Nanobody substitutions against dihydrofolate reductase

The nanobody covers a largely helical patch of dihydrofolate reductase from Bacteroidia, together with nearby loops and residues near both ends of the chain. Nothing here has been tested at the bench: all structures and effects on binding are computed predictions.

Target sequence: MKLSIIVAVAADNAIGKNNDLLWHLPADLKRFKETTMGHTVIMGRNTFYSLPKGALPNRRNIIISTTLKEVSGAECFPSVEKALEAVAQEKEVFVIGGAQLYRATLPFADRLYFTRVSASFGEADTFFPDVNFTEWRPIRSQHFEADEKNIYATTLTIYDRIPYFFNTNKR

Starting nanobody: EVQLVESGGGLVQTGDSLRLSCAASGSSSISFFAAWFRQAPGKQRELVARVFGRDSLDYADFAKVRFTISRDTAKQTVYLQMSSLRPEDTAVYYCAVLSGSGAYWGQGTQVTVSS

Co-folded model of the target and the binder:
């Protein structure tokens, strides 16, 4: 199983305010959908309730919560560990937020789908954790210009954690 | 909750070996998701090695042939075997595990390698 994080961050690492995004970028939402379609997405409670239409269609929705038991369109797990055990046979699983879940999973992630939004937002209260990019290899990067519907330019970079796999327990 | 205690650090000379241990206590278990990090003075914390899932072991480039991560689930312990130690390996070494609702970190163990 590959554990992936998908996130869009402002120039100052901001990801939100009051449990909402700081921007509306339809092209970024389309890329998010295309990347995650058919896969499991794992999120915190606040992220789930920020979704305007509830559970994301055509994706297995998992919520990490100690209090939620039954939520329409989603499965609830009391811990990240139990959720990851339940999906261990899947090829790729996506963590989609929020900040606490990003912080918990970043040390164990294999891939980052990392979108930088070319703007800063002084009102943000929620931030992505600092990343030591010397441990990550960019495998694809693409820049998207601002347009009439997407008022900020963005750069998507996909990073793989740099592995060293010469060990006696594997392959 | 989960409490992690690192041990096995100390002052050693270039070329020596050390075995670091990270013992979990409480009701949680060391899972398939554990890692060693280190932080040298004035530097960002960096990954040394991890166990990810049942069968995946990953190492940073600086650790790749000199360090070995392992675990003993019966003892609830993660190990880092370090050999051919160099002065640049001087750091506080931390273990981290995924358990419950997040990541848990130990308080760290100091490794100092003199020339």

Residues are numbered sequentially along each chain, without an antibody numbering scheme. Every substitution is in the nanobody, and each mutant is compared with the parent, the best design up to that point.

Mutant 1. What does G100N, in CDR3, do to the design? Result: The mutant is far inferior by the score. In the parent, G100 makes a backbone-to-backbone hydrogen bond with the target's V80, whereas the mutant cannot be placed reliably. Glycine may allow a close approach or a backbone bend that asparagine hinders.

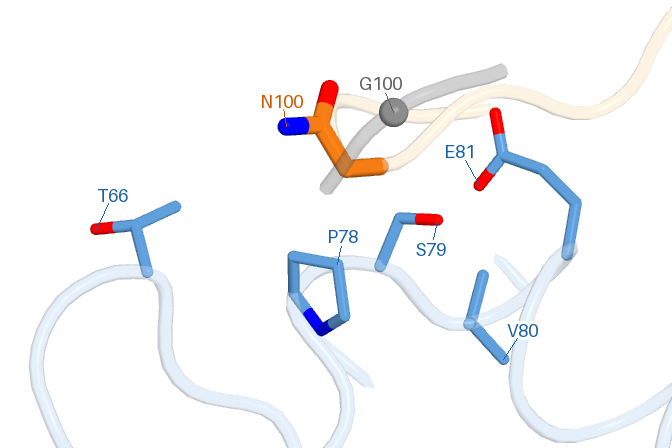
G100N beside target residues P78 to E81, with the old side chain gray, the new one orange and the target's residues blue. The close-ups each come from a single predicted structure, whose polar contacts are dashed; a bond that most other predictions lack is treated as absent in the text.

Mutant 2. How does F52Y, in CDR2, compare with the parent? Result: By the score, it is inferior. F52 rests against the target's M1, L3 and F108, a nonpolar cluster. With tyrosine the binding position is uncertain, but a plausible reading is that the added hydroxyl suits this greasy site poorly.

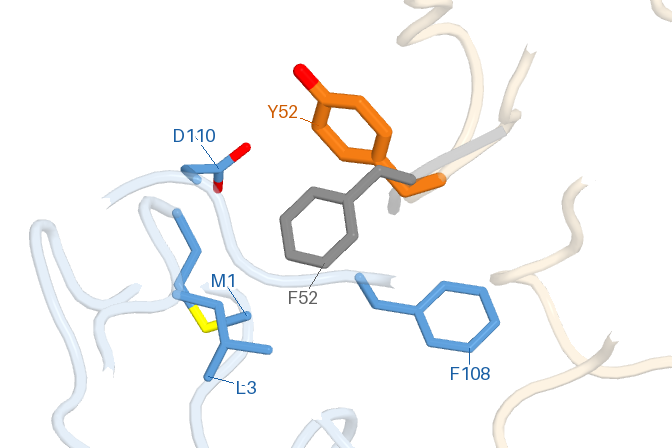
F52Y laid onto the parent's pose, with target M1, L3, F108 and D110.

Mutant 3. What follows from pairing F52L in CDR2 with G100T in CDR3? Result: The pair is inferior by the score. No dependable pose emerges to show what becomes of F52's nonpolar contacts or G100's bond to the target's V80. Leucine is smaller than phenylalanine, and threonine restricts the backbone more than glycine, so either could be responsible.

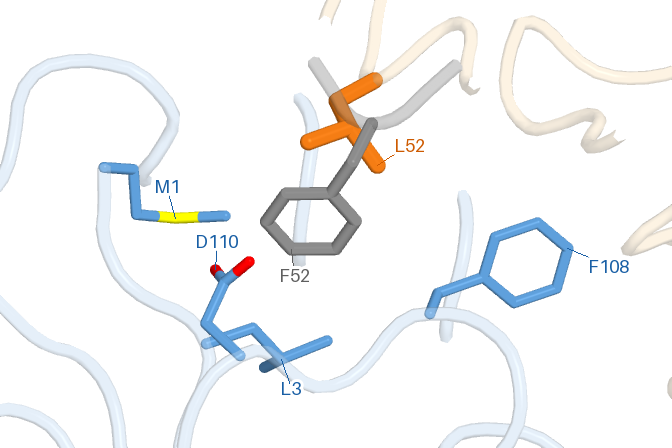
F52L near target M1, L3, F108 and D110.

Mutant 4. How do F32P in CDR1 and D58L in CDR2 fare together? Result: This mutant is superior by the score and becomes the parent. F32 had no lasting contact, while P32 meets the target's E85. D58 sat near the target's D110, another negative charge; L58 instead lies against the target's Y164 and F166. Trading likely repulsion for nonpolar packing could explain the gain, though neither substitution is tested alone.

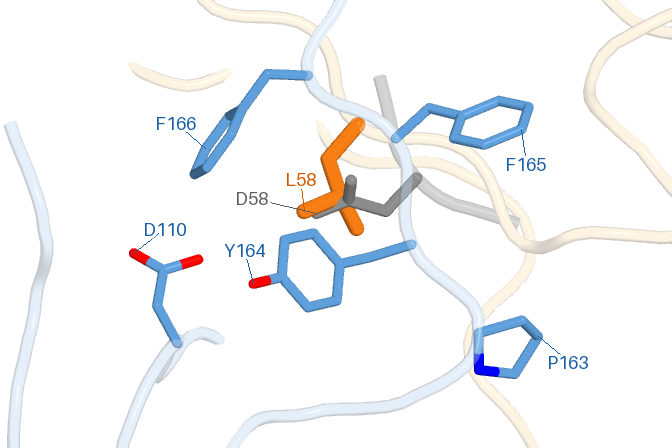
D58L with target D110 and P163 to F166.

Mutant 5. What is the effect of F33L, in CDR1? Result: The score marks it as inferior. F33 spans the target's E81, L84 and E85, whereas L33 reaches only the target's F108. The nanobody's F52 also loses the target's L3. The flat ring seems to cover this helix better than leucine does.

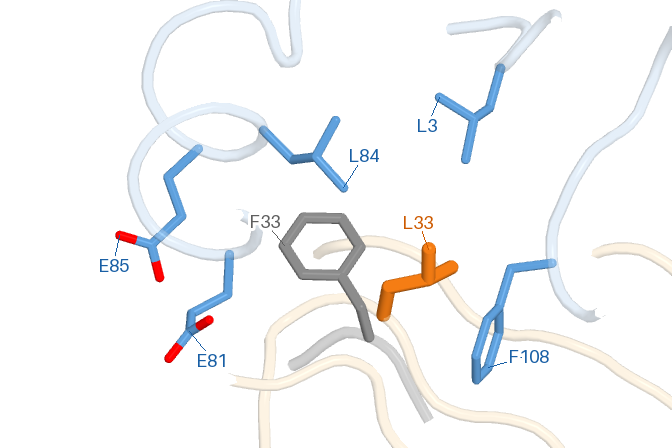
F33L among target L3, E81, L84, E85 and F108.

Mutant 6. Where does the combination of L57K in CDR2 and G100R in CDR3 stand? Result: It is inferior to the parent by the score. L57 packed against the target's N167 and shared a backbone hydrogen bond with it, but K57 only grazes that region. R100 leans on the target's S79, giving up glycine's backbone bonds to V80 and E81. Either loss could matter, and neither new charge finds a salt bridge.

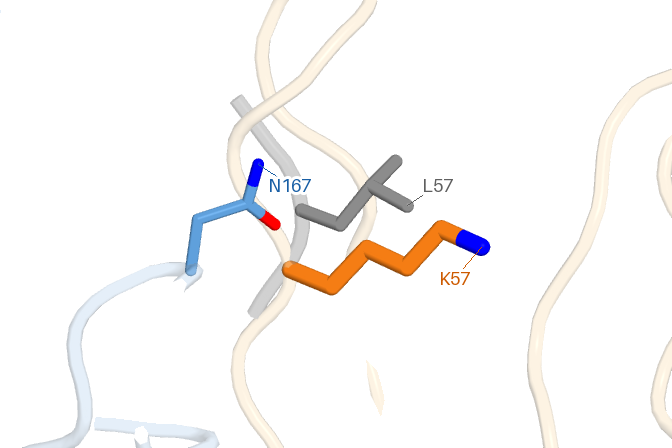
L57K beside target N167.

Mutant 7. How does L57I, in CDR2, perform? Result: It is about level with the parent by the score and is not kept. Isoleucine merely brushes the target's F165, F166 and N167, without leucine's packing or backbone bond to N167. Those contacts therefore appear dispensable.

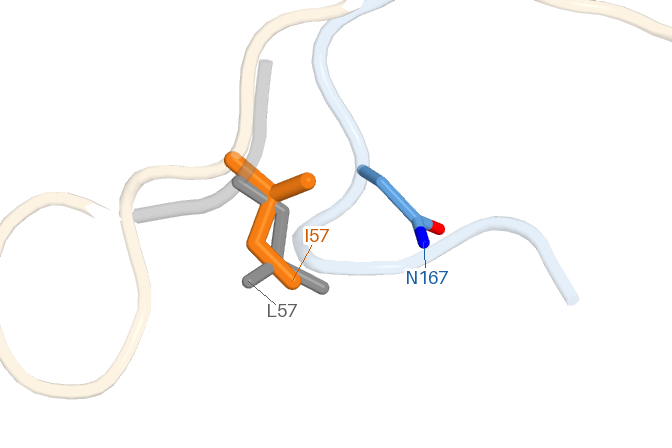
L57I next to target N167.

Mutant 8. What comes of G102I, in CDR3? Result: A design superior by the score, which takes over as parent. Glycine scarcely touched the target's V80 and A104, and isoleucine scarcely touches A104, so direct contact does not explain the gain. Nearby, the nanobody's G100 and S101 add hydrogen bonds to the backbone of the target's E81 and V80, respectively. The branched side chain may help by shaping the loop.

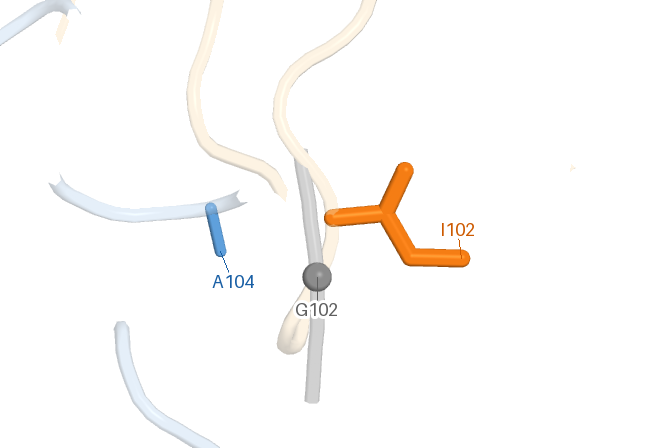
G102I near target A104.

Mutant 9. How do the CDR2 substitutions F52V and L57M work out? Result: Together they are inferior by the score. F52 nestled among the target's M1, L3, L84 and F108, while the short V52 hardly reaches M1 and D110. M57 loses leucine's hold on the target's N167. Since mutant 7 tolerated a similar loss at 57, the missing ring is the likelier cause, although it is not isolated here.

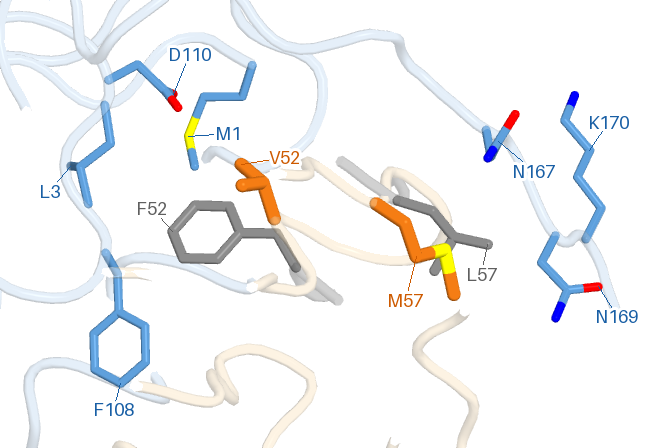
F52V and L57M with target M1, L3, F108, D110 and N167.

Mutant 10. What happens with A35S in CDR1 and L98K in CDR3? Result: By the score, this mutant is far inferior. In the parent, both A35 and L98 contact the target's F108, and L98 also meets V80. The mutant has no trustworthy pose. Burying a hydroxyl or a charge against these nonpolar residues would probably be costly, but their shares cannot be separated.

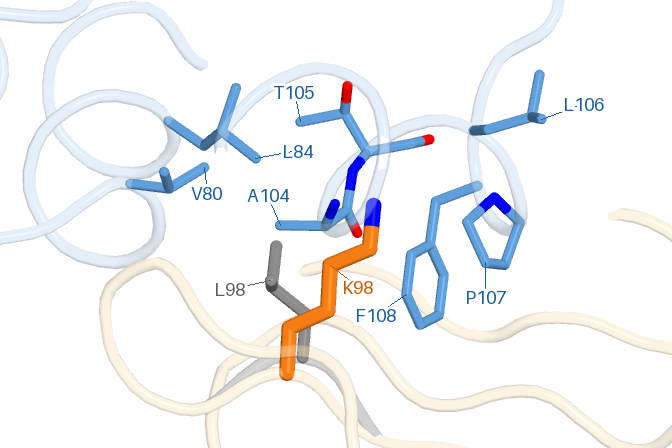
L98K laid onto the parent's pose, with target V80, L84, A104 and F108.

Mutant 11. How does L58I in CDR2 combined with S101F in CDR3 compare? Result: The combination is inferior by the score. I58 keeps the target's Y164 and F166 but drops F165. F101 finds the target's I64, S65 and Q100, at the expense of serine's packing and hydrogen bond to V80. The nanobody's G100 also loses its backbone bond to the target's E81. The new packing may not repay these losses.

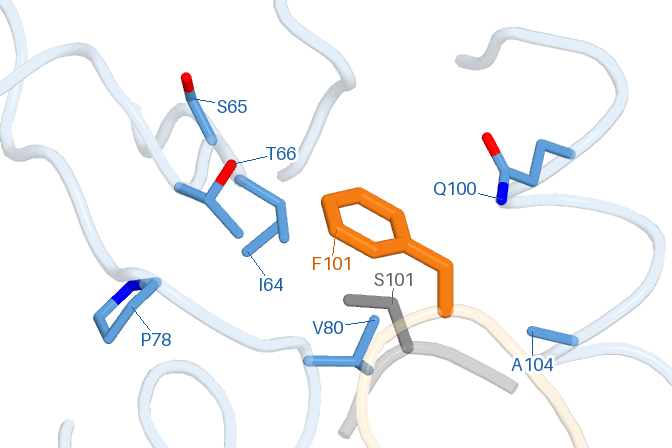
S101F with target I64, S65, V80 and Q100.

Mutant 12. What do F33W in CDR1 and S101D in CDR3 produce? Result: The score finds the mutant inferior. W33 keeps the target's L84 and gains M1, but leaves E81 and E85. D101 retains a hydrogen bond to the target's V80 backbone while its packing moves to S79, and the nanobody's G100 loses its own bond to V80. The larger ring, or an added acid near the target's E81, might be at fault.

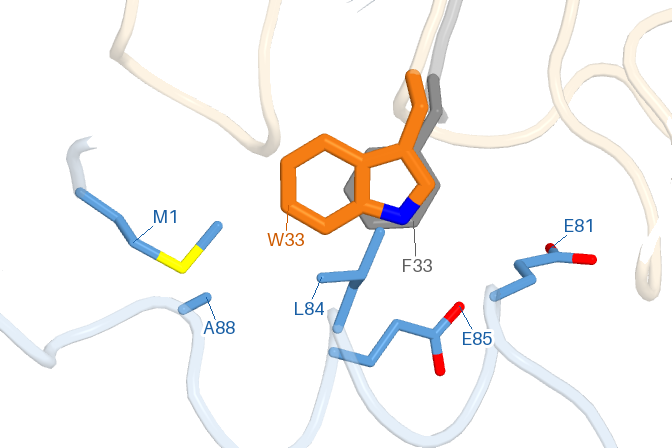
F33W among target M1, E81, L84, E85 and A88.

Mutant 13. How does the design respond to A103L, in CDR3? Result: It is superior by the score, and A103L is carried forward. Alanine touched the target's A104, while leucine extends to P107 and F108. The nanobody's R50 also gains a hydrogen bond to the target's P107 backbone, although W105 loses its contact with that proline. The longer side chain probably covers this nonpolar patch more fully.

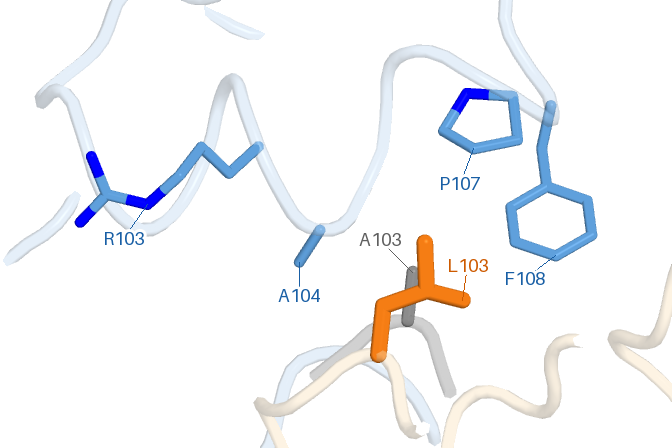
A103L with target R103, A104, P107 and F108.

Mutant 14. What does L103F, in CDR3, do? Result: This mutant is far inferior by the score. Leucine fitted against the target's P107 and F108, but phenylalanine leaves the complex without a convincing arrangement. The site seems to have room for more than alanine, yet not for a rigid ring.

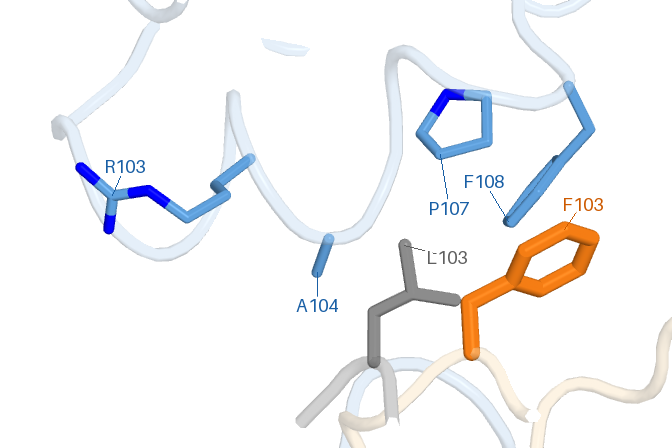
L103F with target R103, A104, P107 and F108.

Mutant 15. How do G53L and L57I, both in CDR2, fare? Result: The pair is superior by the score and is kept. G53 made no stable contact, whereas L53 settles against the target's M1, L84, E85 and A88. I57 gives up the target's N167 and just skims F166. L57I alone changed little in an earlier parent, which suggests that the new packing at 53 supplies the gain.

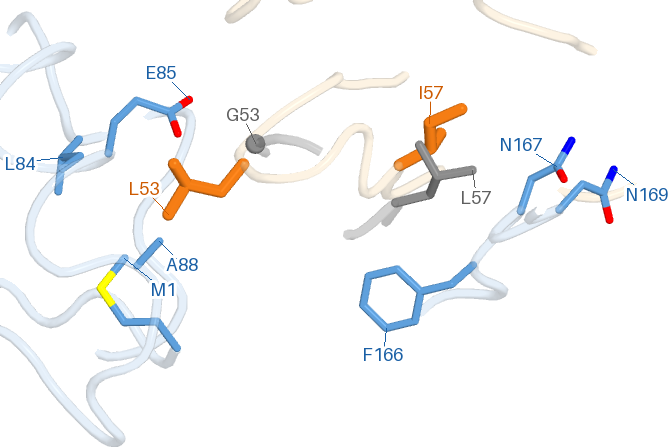
G53L and L57I with target M1, L84, E85, A88, F166 and N167.

The best design overall is mutant 15, which carries F32P, G53L, L57I, D58L, G102I and A103L. It is far superior to the start by the score, and its interface is predicted with confidence.

Final nanobody: EVQLVESGGGLVQTGDSLRLSCAASGSSSISPFAAWFRQAPGKQRELVARVFLRDSILYADFAKVRFTISRDTAKQTVYLQMSSLRPEDTAVYYCAVLSGSILYWGQGTQVTVSS

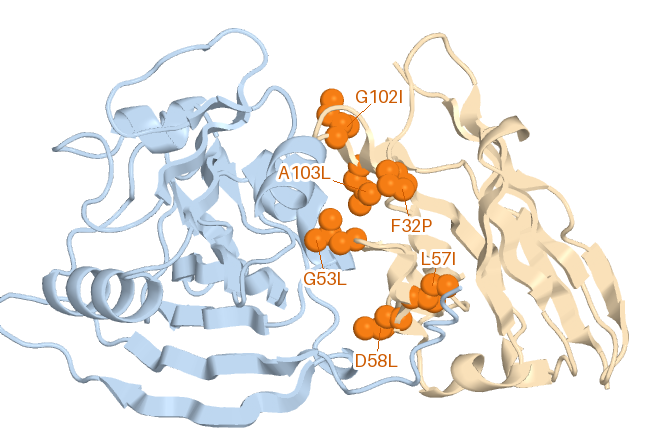
The final complex, with the target pale blue, the nanobody pale orange and side chains that differ from the start as orange spheres.

What does this target want from a binder? The predictions favor nonpolar cover for the target's M1, L3, V80, L84, P107 and F108. On the nanobody, that means phenylalanine at 33 and 52 and leucine at 53, 98 and 103. Leucine at 58 suits the target's Y164, and isoleucine at 102 seems to help indirectly.

The favored designs also keep polar anchors. The nanobody's G100 and S101 hydrogen-bond to the target's V80 and E81 region, and R50, never varied, bonds to the backbone of target residues 107 to 109 and forms a salt bridge with D110.

The predictions argue against replacing the nanobody's G100, changing the rings at 33 or 52, or putting phenylalanine at 103. Less certainly, because these changes came in pairs, they disfavor an acid at 58, polar residues at 35 and 98, and replacements for S101.